User: The target is a Facklamia ribosomal protein eL8/eL30/eS12/Gadd45 domain-containing protein: MITKQKALNMLGLAQRASFLVSGDEQVEKSIKAGKVQLIVLAHDLSQNTQDRYERFAKQHHIELDQSFSREEISQALGKSRAICGLLNQGMAEKFLSYTIGEDDQMK

The starting nanobody is: QVQLQESGGGLVQPGGSLRLSCAASGSISDFRSLGWYRQAPGKQRELVAAITGFGVTKYADSVKGRFTISRDNAKNTVYLQMNSLKPEDTAVYYCTAESYSSRERYWGQGTQVTVSS

The two are predicted to dock like this:
């Protein structure tokens, strides 16, 4: 609740600081360039899309977070987005510290 | 379906140590996070520690510096090393795992830890 909002606020901060890429094309390009530290993927996408990114993240050894809906991610970034990537390791670790181990909502 | 089985609980004196283990029926590398929760009688279940697939950890403030979570992917096991135990740590400890894609959380049946003279 409050912790989830802190994670979403970090997406906006990372975007303004140029430590975030968003959208399928830019995220995939940045993953291949070795720049992405964490993938944030909406949990309300098709299973095929989720499976593809799960395999891609595993292949490139990148953490994946699916704590948020497309609407929540889009509101945090101020544009329609279902996926983004954090480019800074410290921000990625802080984001995960807000989302892992939370028991206030079933996933 | 994933099954989680805790072990290593018991009675220990204040200041003592215990190591909890949680064996999973499948590969633990398939989970976004693994962790431990605890529940004392009459209290709400609370997070103790969690660890991601790539080693990012989170601890409750009350256990920082005393407890260490770790994982062994080859043994499909997650551990909680509990040092400097206090009576306040008395609780049933539950292993938990969170799936990447299904957003489901799985729970073990729990193991009792009692810290008492």
């Amino acid at each position: 609740m409050i912790t989830k909002q802190k994670a979403l606020n970090m997406l906006g901060l990372a975007q303004r600081a140029s430590f975030l890429v968003s959208g399928d094309e830019q995220v995939e390009k940045s993953i291949k360039a070795g720049k992405v530290q964490l993938i944030v993927l909406a949990h309300d996408l098709s299973q095929n899309t989720q499976d593809r990114y799960e395999r891609f993240a595993k292949q490139h050894h990148i953490e994946l977070d699916q704590s948020f809906s497309r609407e929540e991610i889009s509101q945090a970034l101020g544009k329609s987005r279902a996926i983004c990537g954090l480019l800074n390791q410290g921000m990625a670790e802080k984001f995960l510290s807000y989302t892992i181990g939370e028991d206030d909502q079933m996933k | 379906q994933v099954q989680l089985q805790e072990s290593g609980g018991g009675l220990v004196q204040p200041g003592g140590s215990l190591r909890l283990s949680c064996a999973a029926s499948g590969s633990i590398s398939d989970f976004r996070s693994l962790g431990w929760y605890r529940q004392a009688p009459g209290k709400q279940r609370e997070l103790v520690a969690a660890i991601t697939g790539f080693g990012v950890t989170k601890y409750a403030d009350s256990v920082k510096g005393r407890f260490t979570i770790s994982r062994d992917n080859a043994k499909n096991t997650v551990y909680l090393q509990m040092n400097s135990l206090k009576p306040e740590d008395t609780a049933v400890y539950y292993c938990t795992a969170e799936s990447y894609s299904s957003r489901e959380r799985y729970w073990g049946q729990g193991t009792q830890v009692t810290v008492s003279s």

How does it sit on the target?

Expert: Every structure and binding outcome here is computed, not measured. Numbering runs sequentially along each chain, and residues are the binder's unless marked as the target's.

R32 and S33 in CDR1 and T52 and K58 in CDR2 surround target I100. R32 and K58 also form salt bridges with target D65 and E102, respectively. F54 lies along target H61, I62 and E63, while Y100 in CDR3 rests against target L64.

User: Is the K58N/E98L candidate going to bind worse?

Expert: Yes, it is predicted to bind worse. K58 hydrogen-bonds to the backbone of target S97 and I100 besides pairing with target E102, while E98 only grazes target G101. The candidate has no reliable pose. Short, neutral asparagine probably cannot replace lysine, though either edit could be responsible.

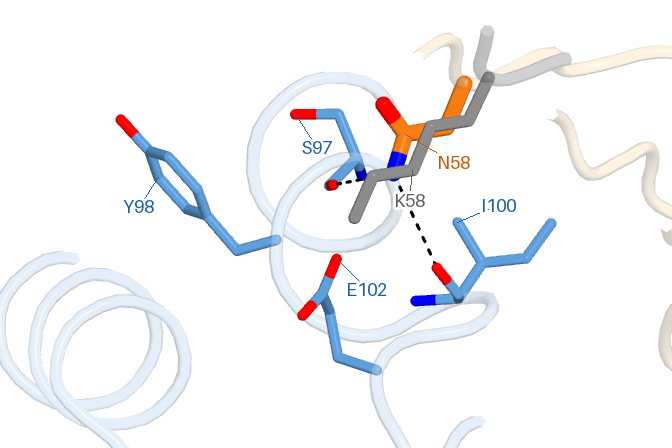
K58N near target S97, I100 and E102, with the old side chain gray, the new one orange and target residues blue. Throughout, dashed lines are the polar contacts of just the one model drawn; the description keeps to bonds found in a majority of the models.

User: Does S33A/T52S tend to improve or spoil binding?

Expert: It tends to improve predicted binding, and becomes the parent sequence for further edits. Both positions still touch target I100, and S52 keeps the hydrogen bond to target E63. Smaller side chains may fit more comfortably, but the unchanged contacts don't explain the gain.

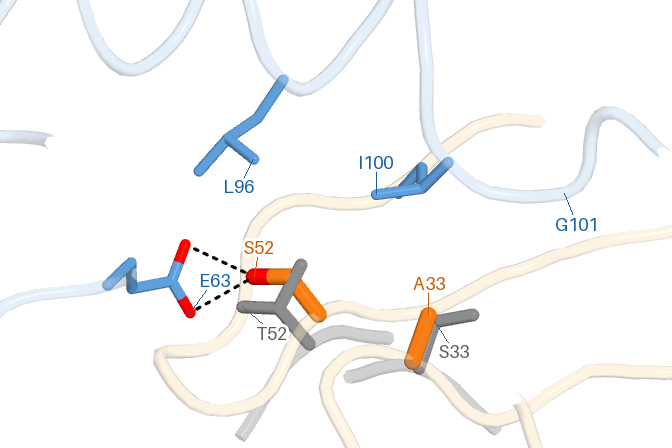
S33A/T52S near target E63 and I100.

User: Is R32Y/G55P a gain or a loss?

Expert: Seemingly a large loss in predicted binding, with no dependable pose. Tyrosine cannot reproduce R32's salt bridge to target D65, and proline may strain the loop where G55 skims target E63.

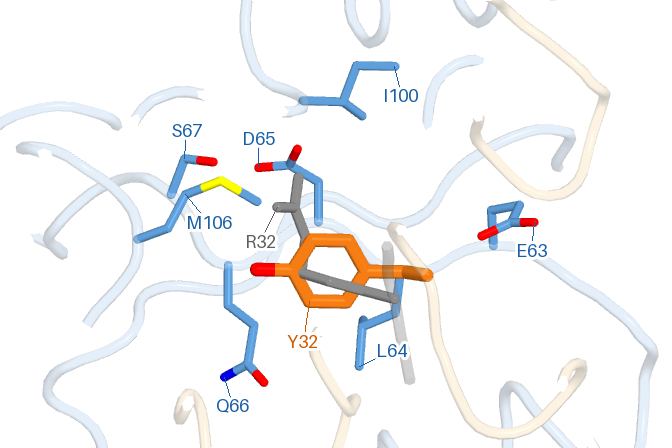
R32Y near target D65 and I100.

User: How does binding shift, if at all, with G53K/S101T/S102G?

Expert: It shifts sharply upward in the prediction, so all three edits join the parent sequence. G53's backbone hydrogen bond to target E63 gives way to light contact, and G102 newly brushes target E102. Position 101 trades hydrogen bonds with target E54 and Q66 for packing against that glutamine. Y100 gains packing and a backbone-to-backbone hydrogen bond with target Q66, and E98 settles against target I100. This reseating of CDR3 may outweigh losing R105's salt bridge to target D103 and S52's contact with target I100.

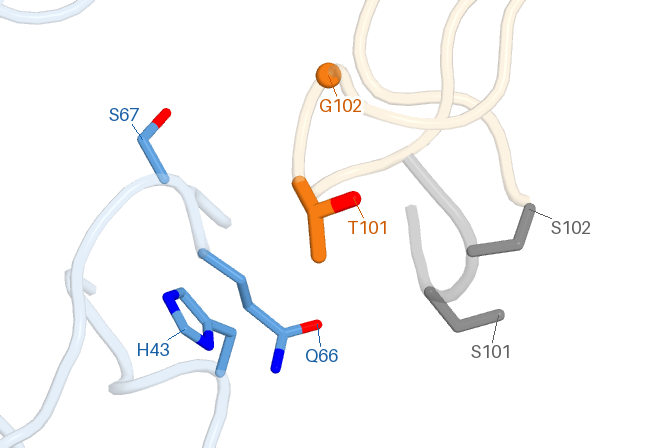
S101T/S102G near target H43 and Q66, with the old binder laid onto the new pose.

User: Would G55V/R105K leave binding unaffected?

Expert: No, predicted binding would drop steeply. K105 keeps arginine's hydrogen bond to the backbone of target E102, but V55 loses glycine's faint contact with target E63, and F54 leaves target H61 and I62. Valine may distort a turn that needs glycine's flexibility.

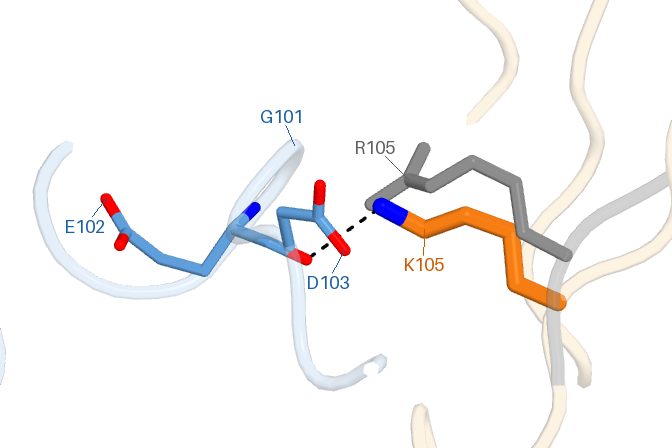
R105K near target E102 and D103.

User: Is D30T/S52R going to bind worse?

Expert: Yes, far worse by prediction, and its placement is uncertain. D30 has no stable contact in the parent sequence, whereas S52 hydrogen-bonds to target E63. Arginine's charge suits that glutamate, but its bulk probably doesn't fit.

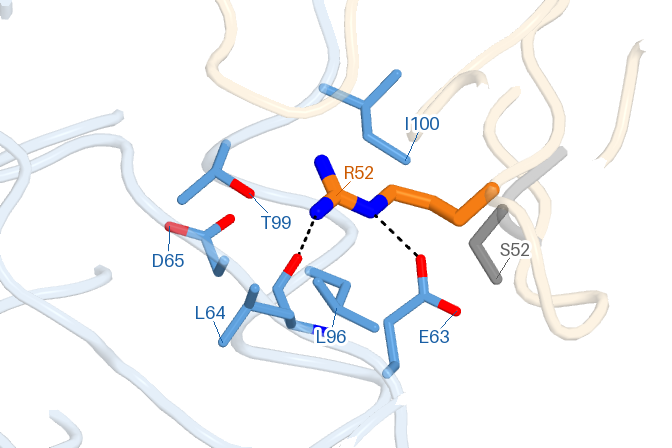
S52R near target E63 and I100.

User: Does S29T/R32L/S52D improve or spoil binding?

Expert: It is expected to spoil it badly, and no trustworthy pose emerges. S29 only grazes target K58, but leucine cannot supply R32's polar bonds to target D65, S67 and T99. Aspartate at 52 may also repel target E63, serine's partner.

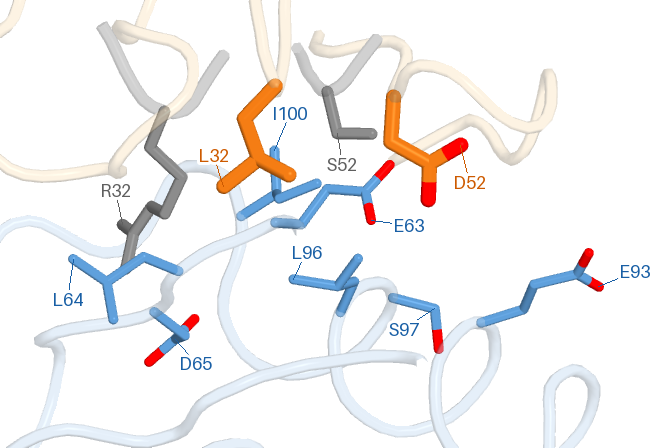
R32L/S52D near target E63, D65 and I100.

User: Is V56H/K58E/T101Q a gain or a loss?

Expert: A heavy predicted loss, without a convincing pose. In the parent sequence, V56 touches target E93 and L96, and T101 touches target Q66. Reversing K58's charge beside target E102 plausibly turns attraction into repulsion, although that edit isn't isolated.

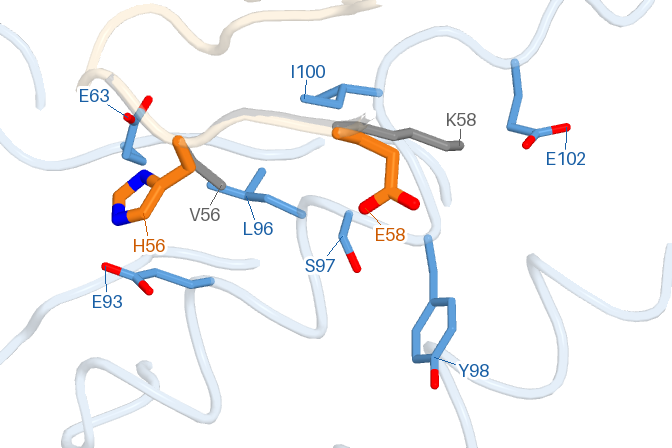
V56H/K58E near target E93, L96 and E102, with the candidate laid onto the earlier pose.

User: How does binding shift with D30W/F54V?

Expert: Modelled binding shifts far downward. Position 30 makes no lasting contact either way. V54 retains packing and a backbone hydrogen bond with target E63 but no longer reaches target H61 and I62, suggesting that the aromatic ring's reach matters.

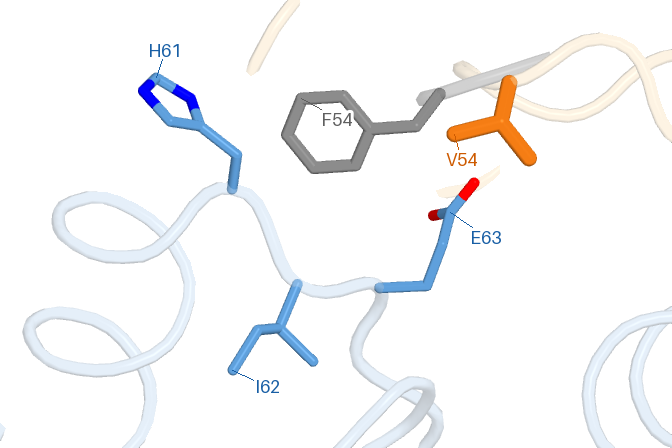
F54V near target H61, I62 and E63.

User: Is it true that E98W/R105S would leave binding unaffected?

Expert: No, computed binding would fall a long way. W98 leans on target G101 but loses glutamate's hydrogen bond there and its packing against target I100. S105 loses arginine's hydrogen bond to target E102, and R32 its bond to target T99. Bulk apparently cannot replace these bonds to the target's backbone.

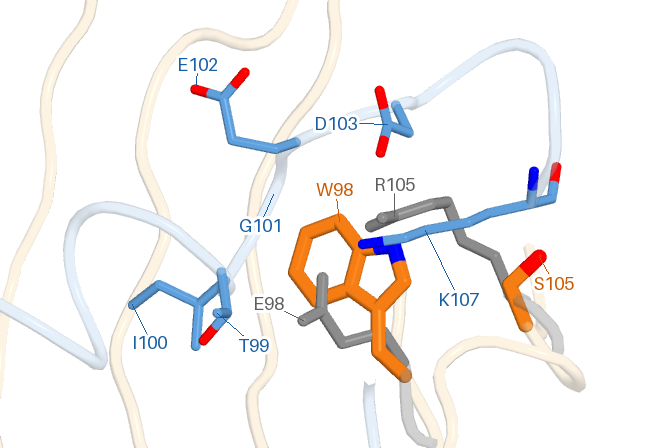
E98W/R105S near target I100, G101 and E102.

User: Will G102K/R103D bind worse?

Expert: Yes, the prediction is much worse. R103 packs against and hydrogen-bonds to target H43, while D103 has no regular partner. K102 now touches that histidine, but Y100 loses its backbone bond to target Q66, suggesting that CDR3 is displaced.

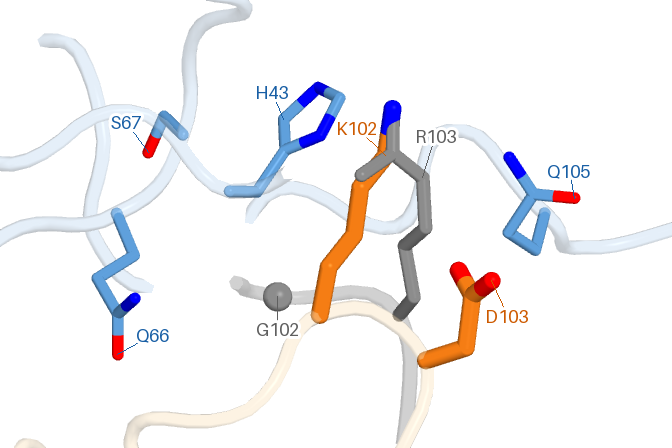
G102K/R103D near target H43 and Q66.

User: Does A50S/E98Y tend to improve or spoil binding?

Expert: It severely spoils predicted binding and leaves the pose unresolved. A50 and E98 both touch target I100. A polar serine and a bulky tyrosine may disrupt the fit around that hydrophobic side chain.

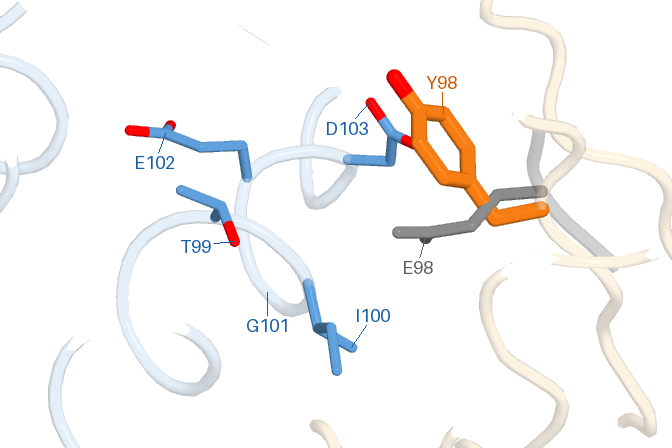
E98Y near target I100 and G101.

User: Is S29D/S99T a gain or a loss?

Expert: Seemingly a gain in predicted binding, and both edits enter the parent sequence. Position 29 still only brushes target K58, and position 99 still lacks a stable contact. Aspartate may attract that lysine, but the contacts don't establish a cause.

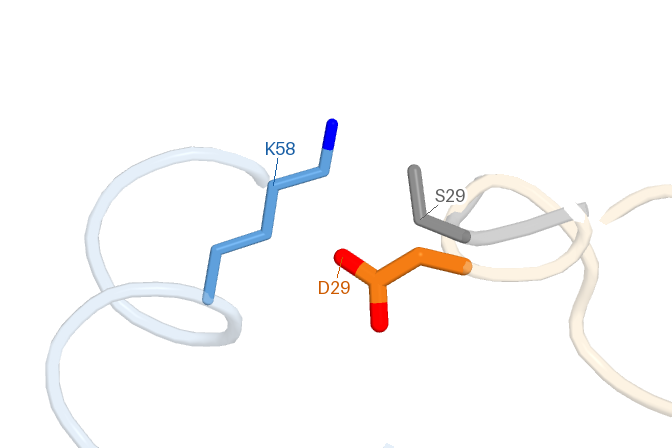
S29D near target K58.

User: How does binding shift with R32Q/S52Y?

Expert: Predicted binding shifts steeply downward, with no reliable placement. Glutamine lacks R32's charge for target D65. Tyrosine keeps a hydroxyl but probably overfills the space where S52 meets target E63.

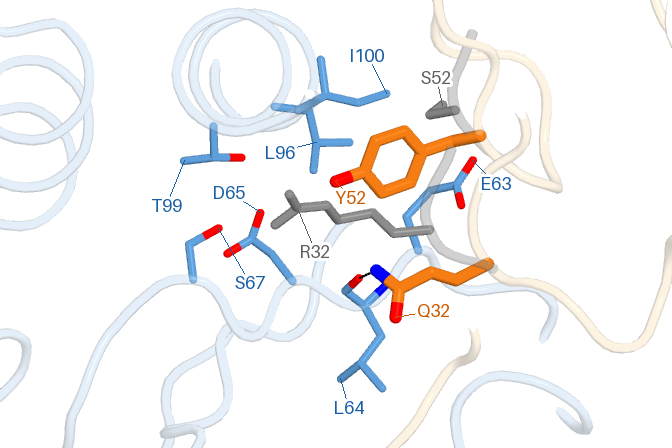
R32Q/S52Y near target E63, D65 and I100.

User: Would R32Y/Y100K/T101P leave binding unaffected?

Expert: No, expected binding would drop greatly. Y32 loses arginine's network and merely grazes target E54. K100 forms a salt bridge with that glutamate but gives up tyrosine's hold on target L64 and Q66, and P101 only skims the glutamine. The new charge pair seems poor compensation.

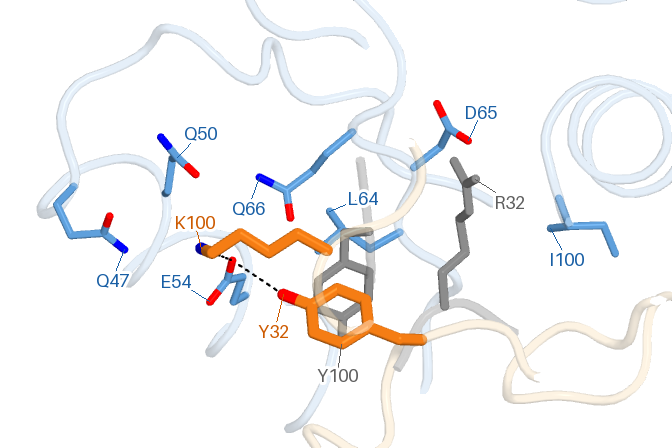
R32Y/Y100K near target E54, D65 and Q66.

User: Is R32L/E98D/Y100F going to bind worse?

Expert: Yes, far worse as modelled. L32 exchanges arginine's polar bonds for contact with target L64, and the shorter D98 leaves target I100 and G101 for target M106. F100 preserves the ring's packing but loses the backbone bond to target Q66, so packing alone appears insufficient.

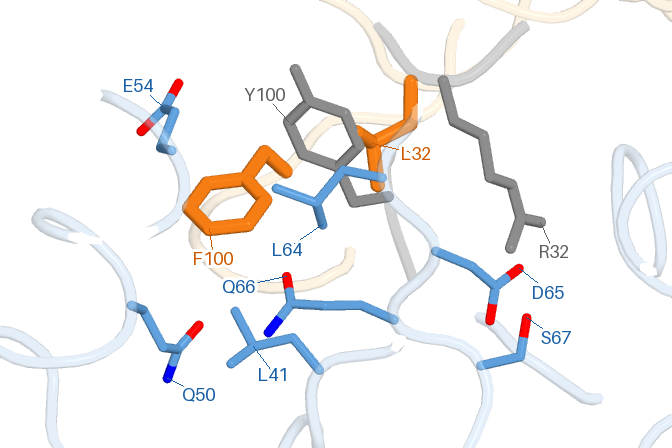
R32L/Y100F near target E54, L64 and Q66.

User: Does G55Q/G102R improve or spoil binding?

Expert: It is predicted to spoil it greatly. Q55 grazes target E63 as glycine does, and R102 loses a faint contact with target E102. Elsewhere, R32 stops packing against target D65 and T99, and E98 against target I100. The glycines may help the loops position other residues.

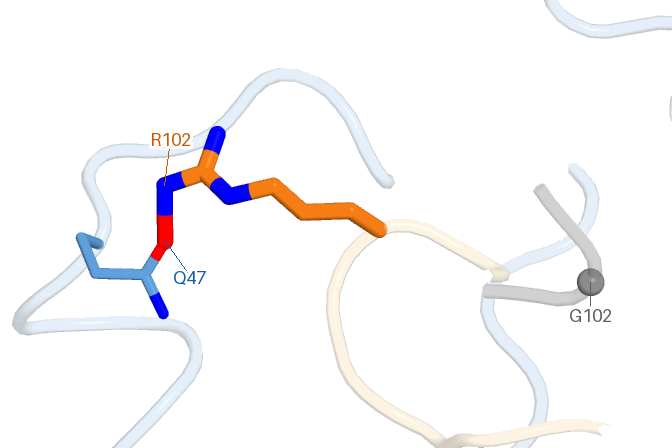
G102R near target Q47, with the old binder laid onto the new pose.

User: Is D29F/R32Y a gain or a loss?

Expert: A large computed loss, with no credible pose. D29 sits loosely by target K58, while R32 pairs with target D65. Aromatic rings remove both complementary charges, and the arginine's is probably the costlier.

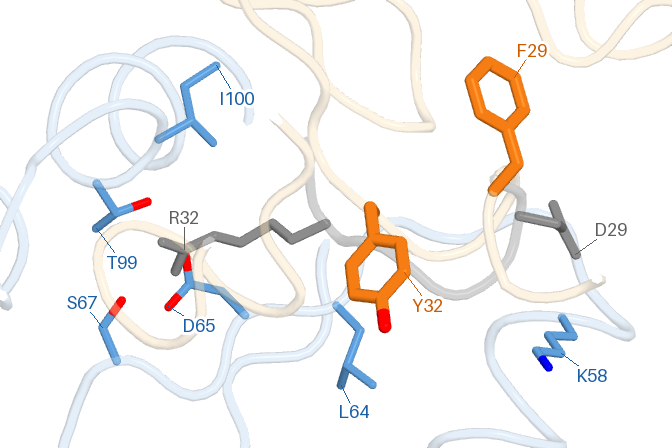
D29F/R32Y near target K58 and D65, with the candidate laid onto the earlier pose.

User: Which design comes out best, and what does this target want?

Expert: The best carries S29D/S33A/T52S/G53K/S99T/S101T/S102G and is predicted to bind far better than the start, with a confidently modelled interface: QVQLQESGGGLVQPGGSLRLSCAASGSIDDFRALGWYRQAPGKQRELVAAISKFGVTKYADSVKGRFTISRDNAKNTVYLQMNSLKPEDTAVYYCTAETYTGRERYWGQGTQVTVSS

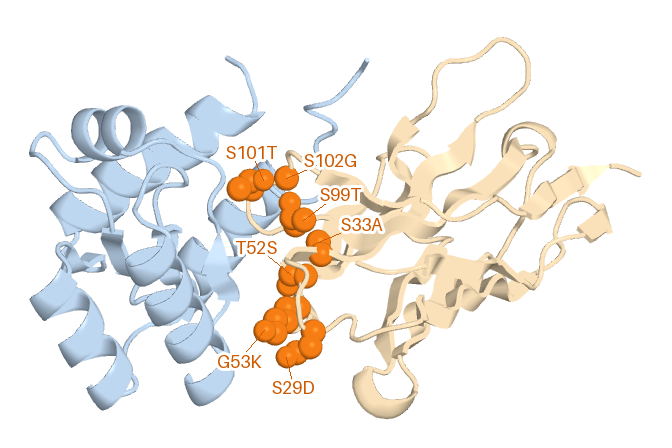
The final complex, with the target pale blue, the binder pale orange and side chains that differ from the start as orange spheres.

The predictions favor enclosing target I100 with small residues at 33 and 50 and the long side chains of R32, K58 and E98. They favor positive charges at 32 and 58 for target D65 and E102, and a small hydroxyl at 52 for target E63. Aromatic F54 and Y100 cover the target's stretch from H61 to Q66, while R103 holds target H43, and Y37, E98 and R105 bond to the backbone of target G101 and E102.

They disfavor replacing R32 or K58, putting bulk or charge at 52, shrinking F54, and giving up G55, E98 or G102. Because every candidate combines edits, these preferences for individual positions remain inferences.